# Designing a nanobody against Gar1

The target is Gar1, a component of the archaeal H/ACA RNA-protein complex.

Target sequence: MNSHKRIRLLGAIQEIAFDGKYVVRATFAPNIGMSVLDNRKRVIGRVKRVFGPVNTPFVSIEPVDNYRLPDVVGKQVYVEGVDEHAKTKRRNG

Starting nanobody, numbered sequentially: EVQLVESGGGLVQPGGSLRLSCAASGRTSSILLVGWFRQAPGQEREFVALIFLRRGSTDYSDSAKGRFTISRDNAKNTVYLQMNSLKPEDTGVYFCAAFILTKDAKEYWGQGTQVTVSS

Predicted starting complex, target first:
């Protein structure tokens, strides 16, 4: 069978930055390079940067070269990856 | 380099209002968005509101929706947070932050302004 990929809601695109990247206020911090999908599971870009506070990460997305949807602001986007297996946290003081 | 100065904090009774200001100076033309965050003693800093300076689109935390309004005056390089219907739970230090997303992602924070809501 095919591999199991987790698809998780990242958030809605809120802005197109001056350099053309999409900006999302996310509920979690994705890994850089993860594929970003639209609601039809088409890859529309990749995570380029994660910035901002830990509890309120902002994510910039590098669009794929030929993505031409003019109404991208407001669209919900998702990340796809083999996520989250080792969730054990190590706490230090 | 960007400098941010918050003002407008103070002591107010429950149900009252305050208007916070975040004045930006320096290389402000590259700022993508400004956000307001708050921190109560012993708690993590939490998101309150943000505004994207180019389009003016906004977003709010669940606790801020319906009570707080973020706005901007680009001519004065200033972002405002109008806080209405204040509750004791809104007590904390309020910080503004400017986020720049060019070749290097950079963020700048103000020193904070105290808001205290108590009877």
């Amino acid at each position: 069978m095919n591999s199991h990929k987790r698809i998780r809601l990242l958030g809605a695109i809120q802005e197109i930055a001056f350099d053309g990247k999409y900006v999302v206020r996310a509920t979690f911090a994705p890994n850089i390079g993860m594929s970003v999908l639209d609601n039809r599971k088409r890859v529309i870009g990749r995570v380029k940067r994660v910035f901002g506070p830990v509890n309120t990460p902002f994510v910039s997305i590098e669009p794929v070269d030929n993505y031409r949807l003019p109404d991208v602001v407001g669209k919900q986007v998702y990340v796809e990856g083999v996520d989250e297996h080792a969730k054990t946290k190590r706490r230090n003081g | 380099e960007v400098q941010l100065v918050e003002s407008g904090g103070g002591l107010v009774q429950p149900g009252g209002s305050l208007r916070l200001s975040c004045a930006a100076s320096g290389r402000t033309s590259s700022i993508l968005l400004v956000g307001w965050f708050r921190q109560a003693p012993g708690q993590e800093r939490e998101f309150v509101a943000l505004i994207f300076l180019r389009r003016g689109s906004t977003d709010y935390s669940d606790s801020a929706k319906g009570r707080f309004t973020i706005s901007r005056d680009n001519a004065k390089n200033t972002v405002y947070l109008q806080m209405n219907s204040l509750k004791p739970e809104d007590t904390g230090v309020y910080f503004c932050a400017a986020f720049i997303l060019t070749k290097d992602a950079k963020e700048y924070w103000g020193q904070g302004t105290q808001v205290t809501v108590s009877s």

All structures and outcomes here are computed predictions, untested by experiment.

## 1. Positions 52 and 54

Problem: What follows from changing the binder's phenylalanine 52 to aspartate and arginine 54 to lysine?

Solution: The variant scores far below the baseline, here the starting design. Phe52 lies against target Gln14, Glu15 and Val23, and Arg54 hydrogen-bonds to the target's Ile16 backbone. The variant cannot be placed reliably, but aspartate might be repelled by Glu15.

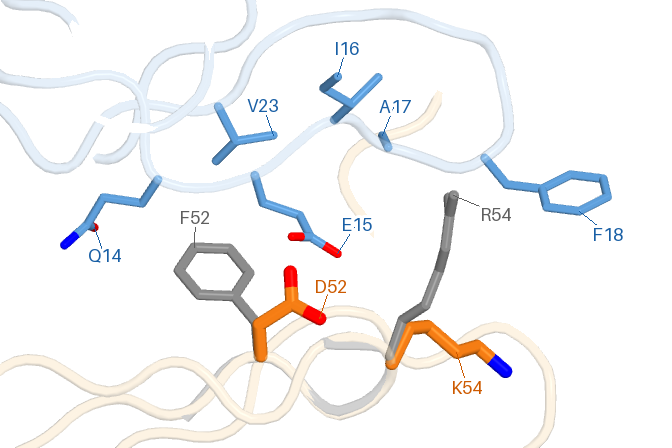
Phenylalanine 52 to aspartate and arginine 54 to lysine, overlaid on the baseline pose, with old side chains gray, new ones orange, and target residues including Glu15, Ile16 and Val23 blue. These views use one predicted model apiece and draw its polar contacts as dashes; the text counts only contacts that most of the models share.

## 2. Positions 50 and 99

Problem: How does the binder fare with leucine 50 to methionine and phenylalanine 99 to histidine?

Solution: The pair is predicted to impair binding. Both original residues touch target Phe58, and Phe99 also covers target Phe51, Gly52 and Pro53. The new pose is uncertain; polar histidine may suit this greasy surface poorly.

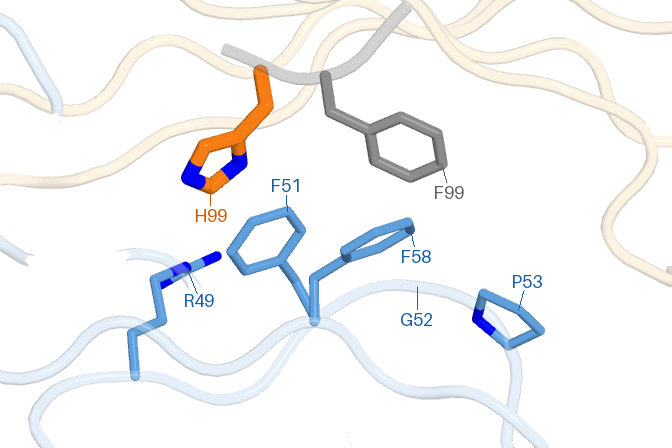
Phenylalanine 99 to histidine, near target Phe51, Pro53 and Phe58.

## 3. Positions 32 and 104

Problem: What about binder leucine 32 to tyrosine with aspartate 104 to arginine?

Solution: This is a poorer predicted binder, with no dependable pose. Tyrosine may be too bulky where Leu32 meets target Val23. Asp104 grazes target Arg49, so arginine there could bring like charges together.

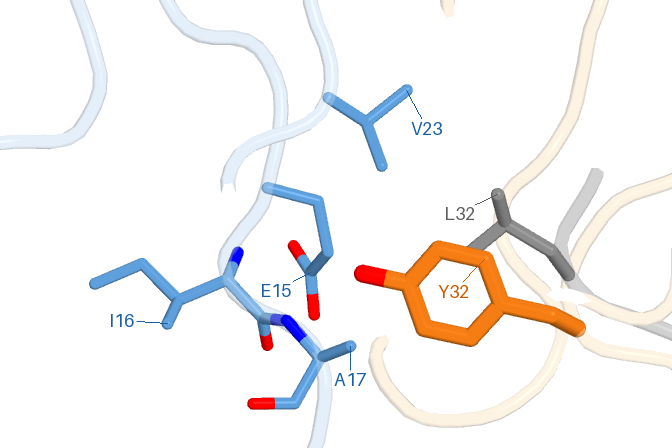
Leucine 32 to tyrosine, near target Ala17 and Val23.

## 4. Positions 33 and 102

Problem: How do binder leucine 33 to valine and threonine 102 to aspartate compare with the baseline?

Solution: They score about level and are not kept. Valine preserves leucine's contact with target Phe58, and position 102 has little contact to lose. Elsewhere, a new salt bridge from Asp104 to target Arg49 may offset lost contacts with target Gln14, Phe51 and Pro53.

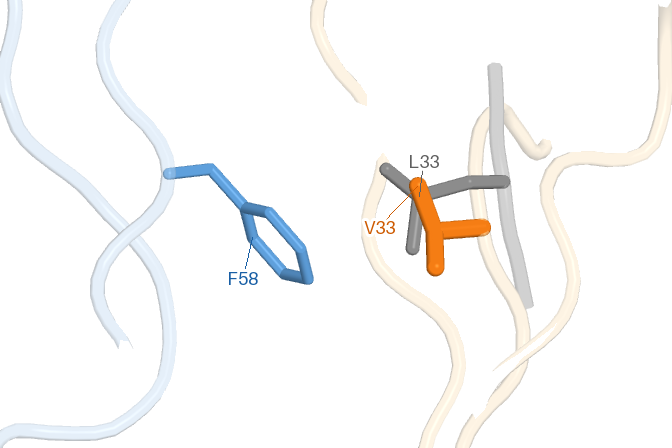
Leucine 33 to valine, beside target Phe58.

## 5. Positions 57 and 59

Problem: What comes of binder serine 57 to alanine and aspartate 59 to arginine?

Solution: The variant scores below the baseline, and its placement is unresolved. Both original residues hydrogen-bond to target Gln14, and Asp59 forms a salt bridge with target Arg25. Removing the hydroxyl or reversing the charge could each be costly.

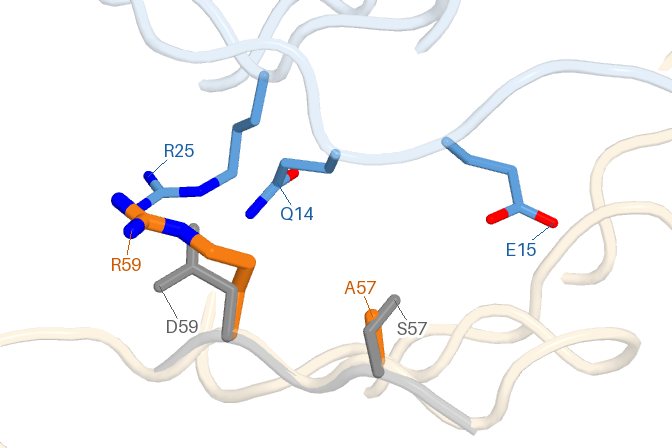
Serine 57 to alanine and aspartate 59 to arginine, overlaid on the baseline pose near target Gln14 and Arg25.

## 6. Positions 32 and 33

Problem: How does the binder fare with leucine 32 to aspartate and leucine 33 to phenylalanine?

Solution: It is a far better predicted binder and becomes the baseline. Position 32 leaves target Val23 to rest on Ala17 and hydrogen-bond to the Phe18 backbone. Phe33 keeps the contact with target Phe58 and adds Phe51. The polar anchor and broader aromatic packing may both contribute.

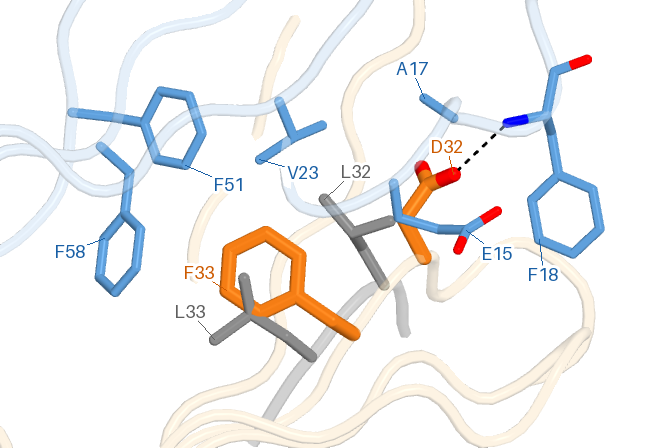
Leucine 32 to aspartate and leucine 33 to phenylalanine, with target Ala17, Phe18, Phe51 and Phe58.

## 7. Positions 57 and 106

Problem: What happens with binder serine 57 to arginine and lysine 106 to tyrosine?

Solution: The replacements are predicted to improve binding, and both carry forward. In the baseline, Ser57 hydrogen-bonds to target Glu15; the longer arginine instead bonds to the target's Gln14 backbone and reaches Val73. Neither residue at 106 makes lasting contact, which suggests, without proving, that Arg57 matters more.

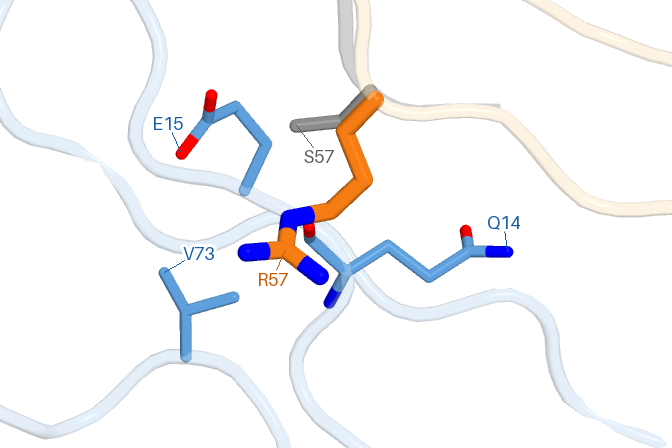
Serine 57 to arginine, among target Gln14, Glu15 and Val73.

## 8. Positions 31 and 52

Problem: Where do isoleucine 31 to methionine and phenylalanine 52 to asparagine leave the binder?

Solution: It scores far below the baseline. Position 31 loses only a glancing touch on target Phe18. Asn52 hydrogen-bonds to target Glu15 but gives up the ring's packing on Gln14 and Val23. Binder Asp32 also loses its contacts, so the disturbance appears to spread between loops.

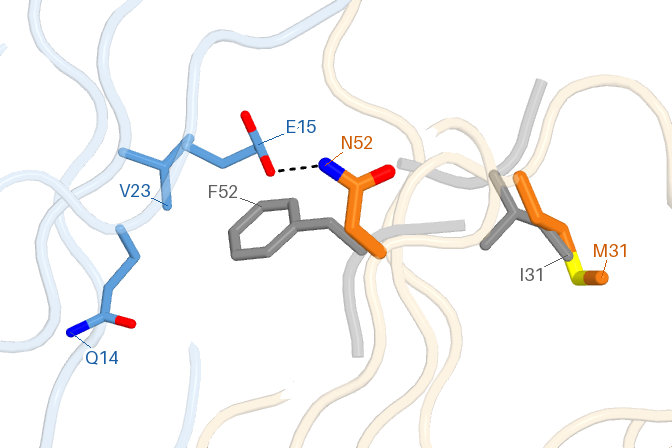
Isoleucine 31 to methionine and phenylalanine 52 to asparagine, with target Gln14, Glu15 and Val23.

## 9. Positions 50 and 52

Problem: What about binder leucine 50 to arginine with phenylalanine 52 to leucine?

Solution: Together they are predicted to impair binding severely, and no reliable pose emerges. Arginine may force a charge against target Phe58, where Leu50 sits, while leucine may not span target Gln14, Glu15 and Val23 as the ring does.

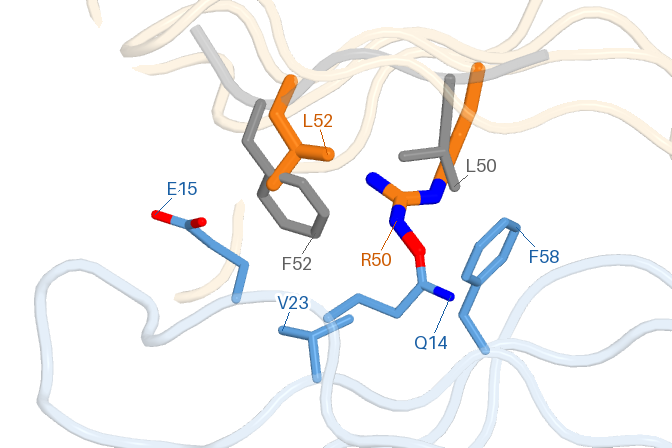
Leucine 50 to arginine and phenylalanine 52 to leucine, with target Glu15, Val23 and Phe58.

## 10. Position 107

Problem: What does binder glutamate 107 to tyrosine do alone?

Solution: It gives a poorer predicted binder. Tyrosine retains the hydrogen bond to the target's Gly52 backbone and adds packing there, while binder Glu44 loses touch with target Asn55. These contacts do not clearly explain the decline.

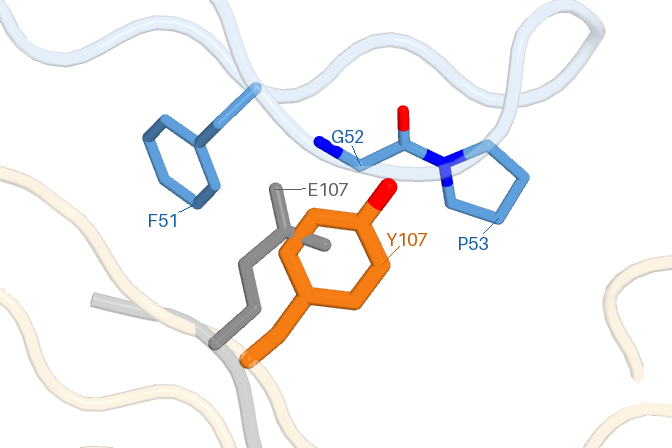
Glutamate 107 to tyrosine, beside target Phe51, Gly52 and Pro53.

## 11. Positions 33 and 52

Problem: How does the binder respond to phenylalanine 33 to tyrosine and phenylalanine 52 to leucine?

Solution: The variant scores far below the baseline and has no trustworthy pose. Phe33 nestles among target Val23, Phe51 and Phe58, where a hydroxyl may be hard to bury. Losing the Phe52 ring from target Gln14, Glu15 and Val23 could equally be responsible.

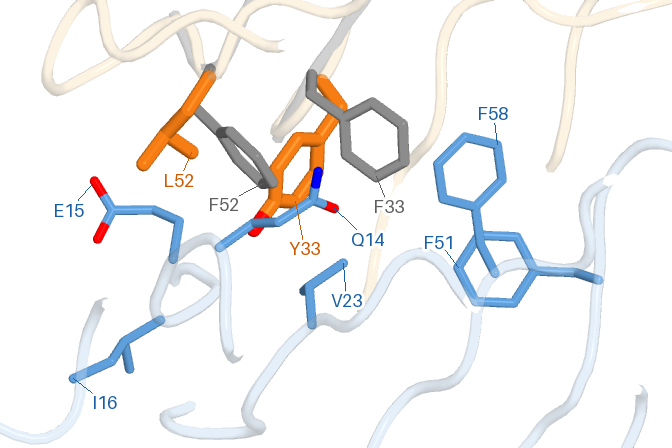
Phenylalanine 33 to tyrosine and phenylalanine 52 to leucine, overlaid on the baseline pose near target Val23, Phe51 and Phe58.

## 12. Positions 30 and 107

Problem: What follows from binder serine 30 to leucine and glutamate 107 to proline?

Solution: This pair is predicted to impair binding. Position 30 loses a faint contact with target Phe18, and proline loses the hydrogen bond to target Gly52. Since tyrosine keeps that bond and also scores lower, glutamate's charge may matter, or the contact between binder Glu44 and target Asn55, which both variants lose.

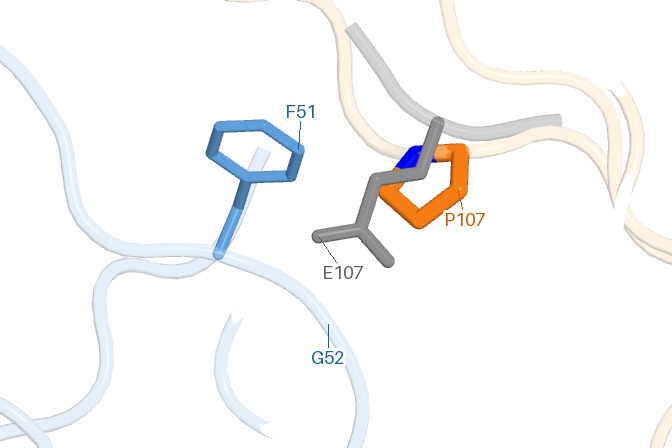
Glutamate 107 to proline, beside target Phe51 and Gly52.

## 13. Position 101

Problem: What does binder leucine 101 to valine do alone?

Solution: It is predicted to improve binding and joins the baseline. Leucine touches target Ala17 and Phe51, whereas valine meets Ala17, Lys21 and Val23. Binder Phe99 also gains contact with target Phe58. The shorter, branched side chain seems to fit these strands more snugly.

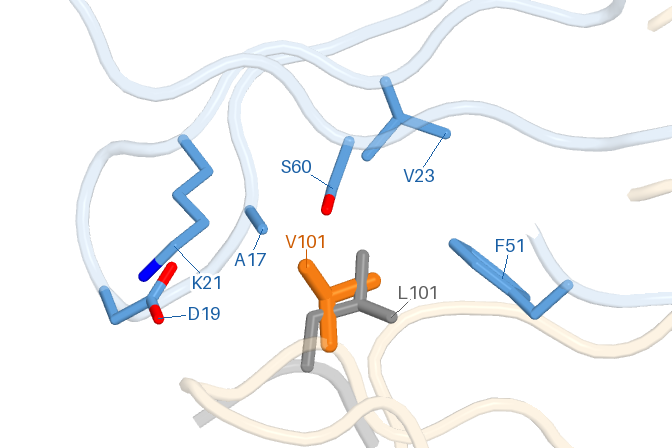
Leucine 101 to valine, among target Ala17, Lys21, Val23 and Phe51.

## 14. Position 30

Problem: How does binder serine 30 to lysine fare?

Solution: Predicted binding is essentially unchanged, and the baseline stays. Serine has no persistent contact and lysine only brushes target Phe18, consistent with a position at the rim of the interface.

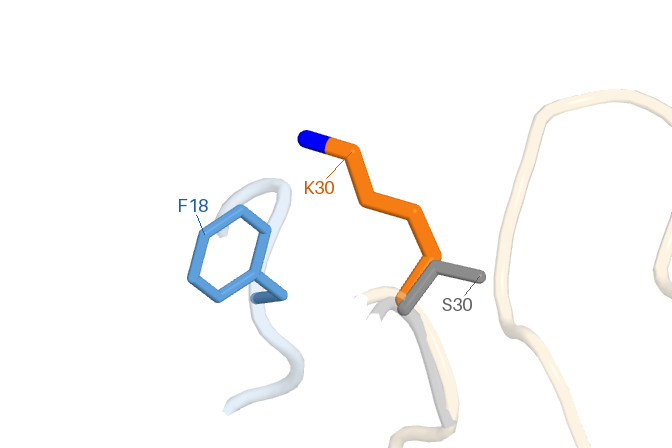
Serine 30 to lysine, near target Phe18.

## 15. Positions 54 and 55

Problem: What comes of binder arginine 54 to isoleucine and arginine 55 to glutamine?

Solution: The variant roughly matches the baseline and is not adopted. Position 54 loses its hydrogen bond to the target's Ile16 backbone and its packing on Phe18. Gln55 trades a salt bridge with target Glu15 for packing and takes over the Ile16 bond, which may compensate.

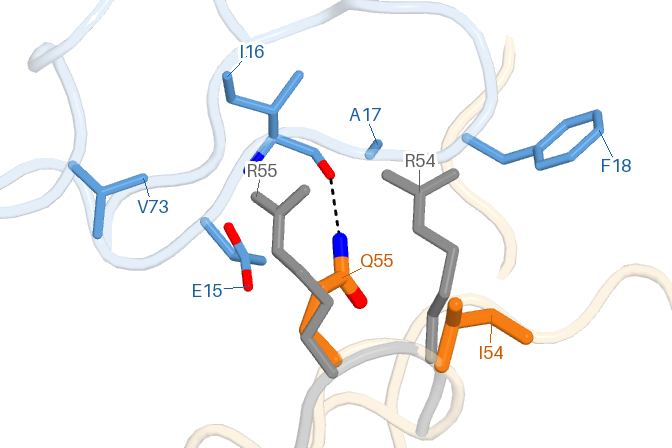
Arginine 54 to isoleucine and arginine 55 to glutamine, with target Glu15, Ile16 and Phe18.

## 16. Positions 32 and 33

Problem: What happens with binder aspartate 32 to leucine and phenylalanine 33 to leucine?

Solution: Restoring the starting leucines makes a far poorer predicted binder. Leu32 still touches target Ala17 but lacks the hydrogen bond to Phe18, and Leu33 loses hold of target Val23, Phe51 and Phe58. Binder Val101 also shifts to target Phe51, suggesting that these positions fit as a group.

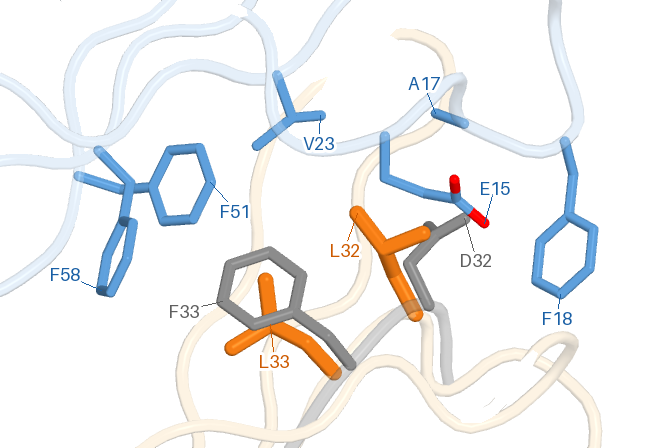
Aspartate 32 to leucine and phenylalanine 33 to leucine, with target Ala17, Phe18, Phe51 and Phe58.

## What Gar1 wants from a binder

The best design is variant 13, which scores far above the start and has a confidently modelled interface. It carries the replacements Asp32, Phe33, Arg57, Val101 and Tyr106.

Final sequence: EVQLVESGGGLVQPGGSLRLSCAASGRTSSIDFVGWFRQAPGQEREFVALIFLRRGRTDYSDSAKGRFTISRDNAKNTVYLQMNSLKPEDTGVYFCAAFIVTKDAYEYWGQGTQVTVSS

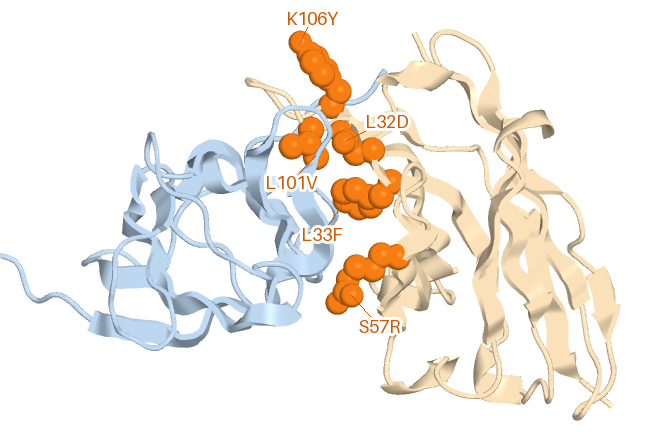
The final complex, with Gar1 pale blue, the binder pale orange and side chains that differ from the start as orange spheres.

The predictions favor nonpolar cover for target Val23, Phe51 and Phe58: phenylalanines at binder positions 33, 52 and 99, leucine at 50 and a compact valine at 101. Of these, only valine's benefit is isolated by a single replacement.

Around that core, they favor polar side chains that reach the target's backbone: Asp32 to Phe18, Arg57 to Gln14 and Glu107 to Gly52. Acidic binder residues at 59 and 104 complement target Arg25 and Arg49. Binder position 30 tolerates lysine, and 54 and 55 can change together.

The predictions argue against tyrosine or proline at binder position 107 and against leucines at both 32 and 33. Paired replacements also warn against arginine at 50, 59 or 104, and above all against giving up Phe52, since every variant without it scores far below its baseline.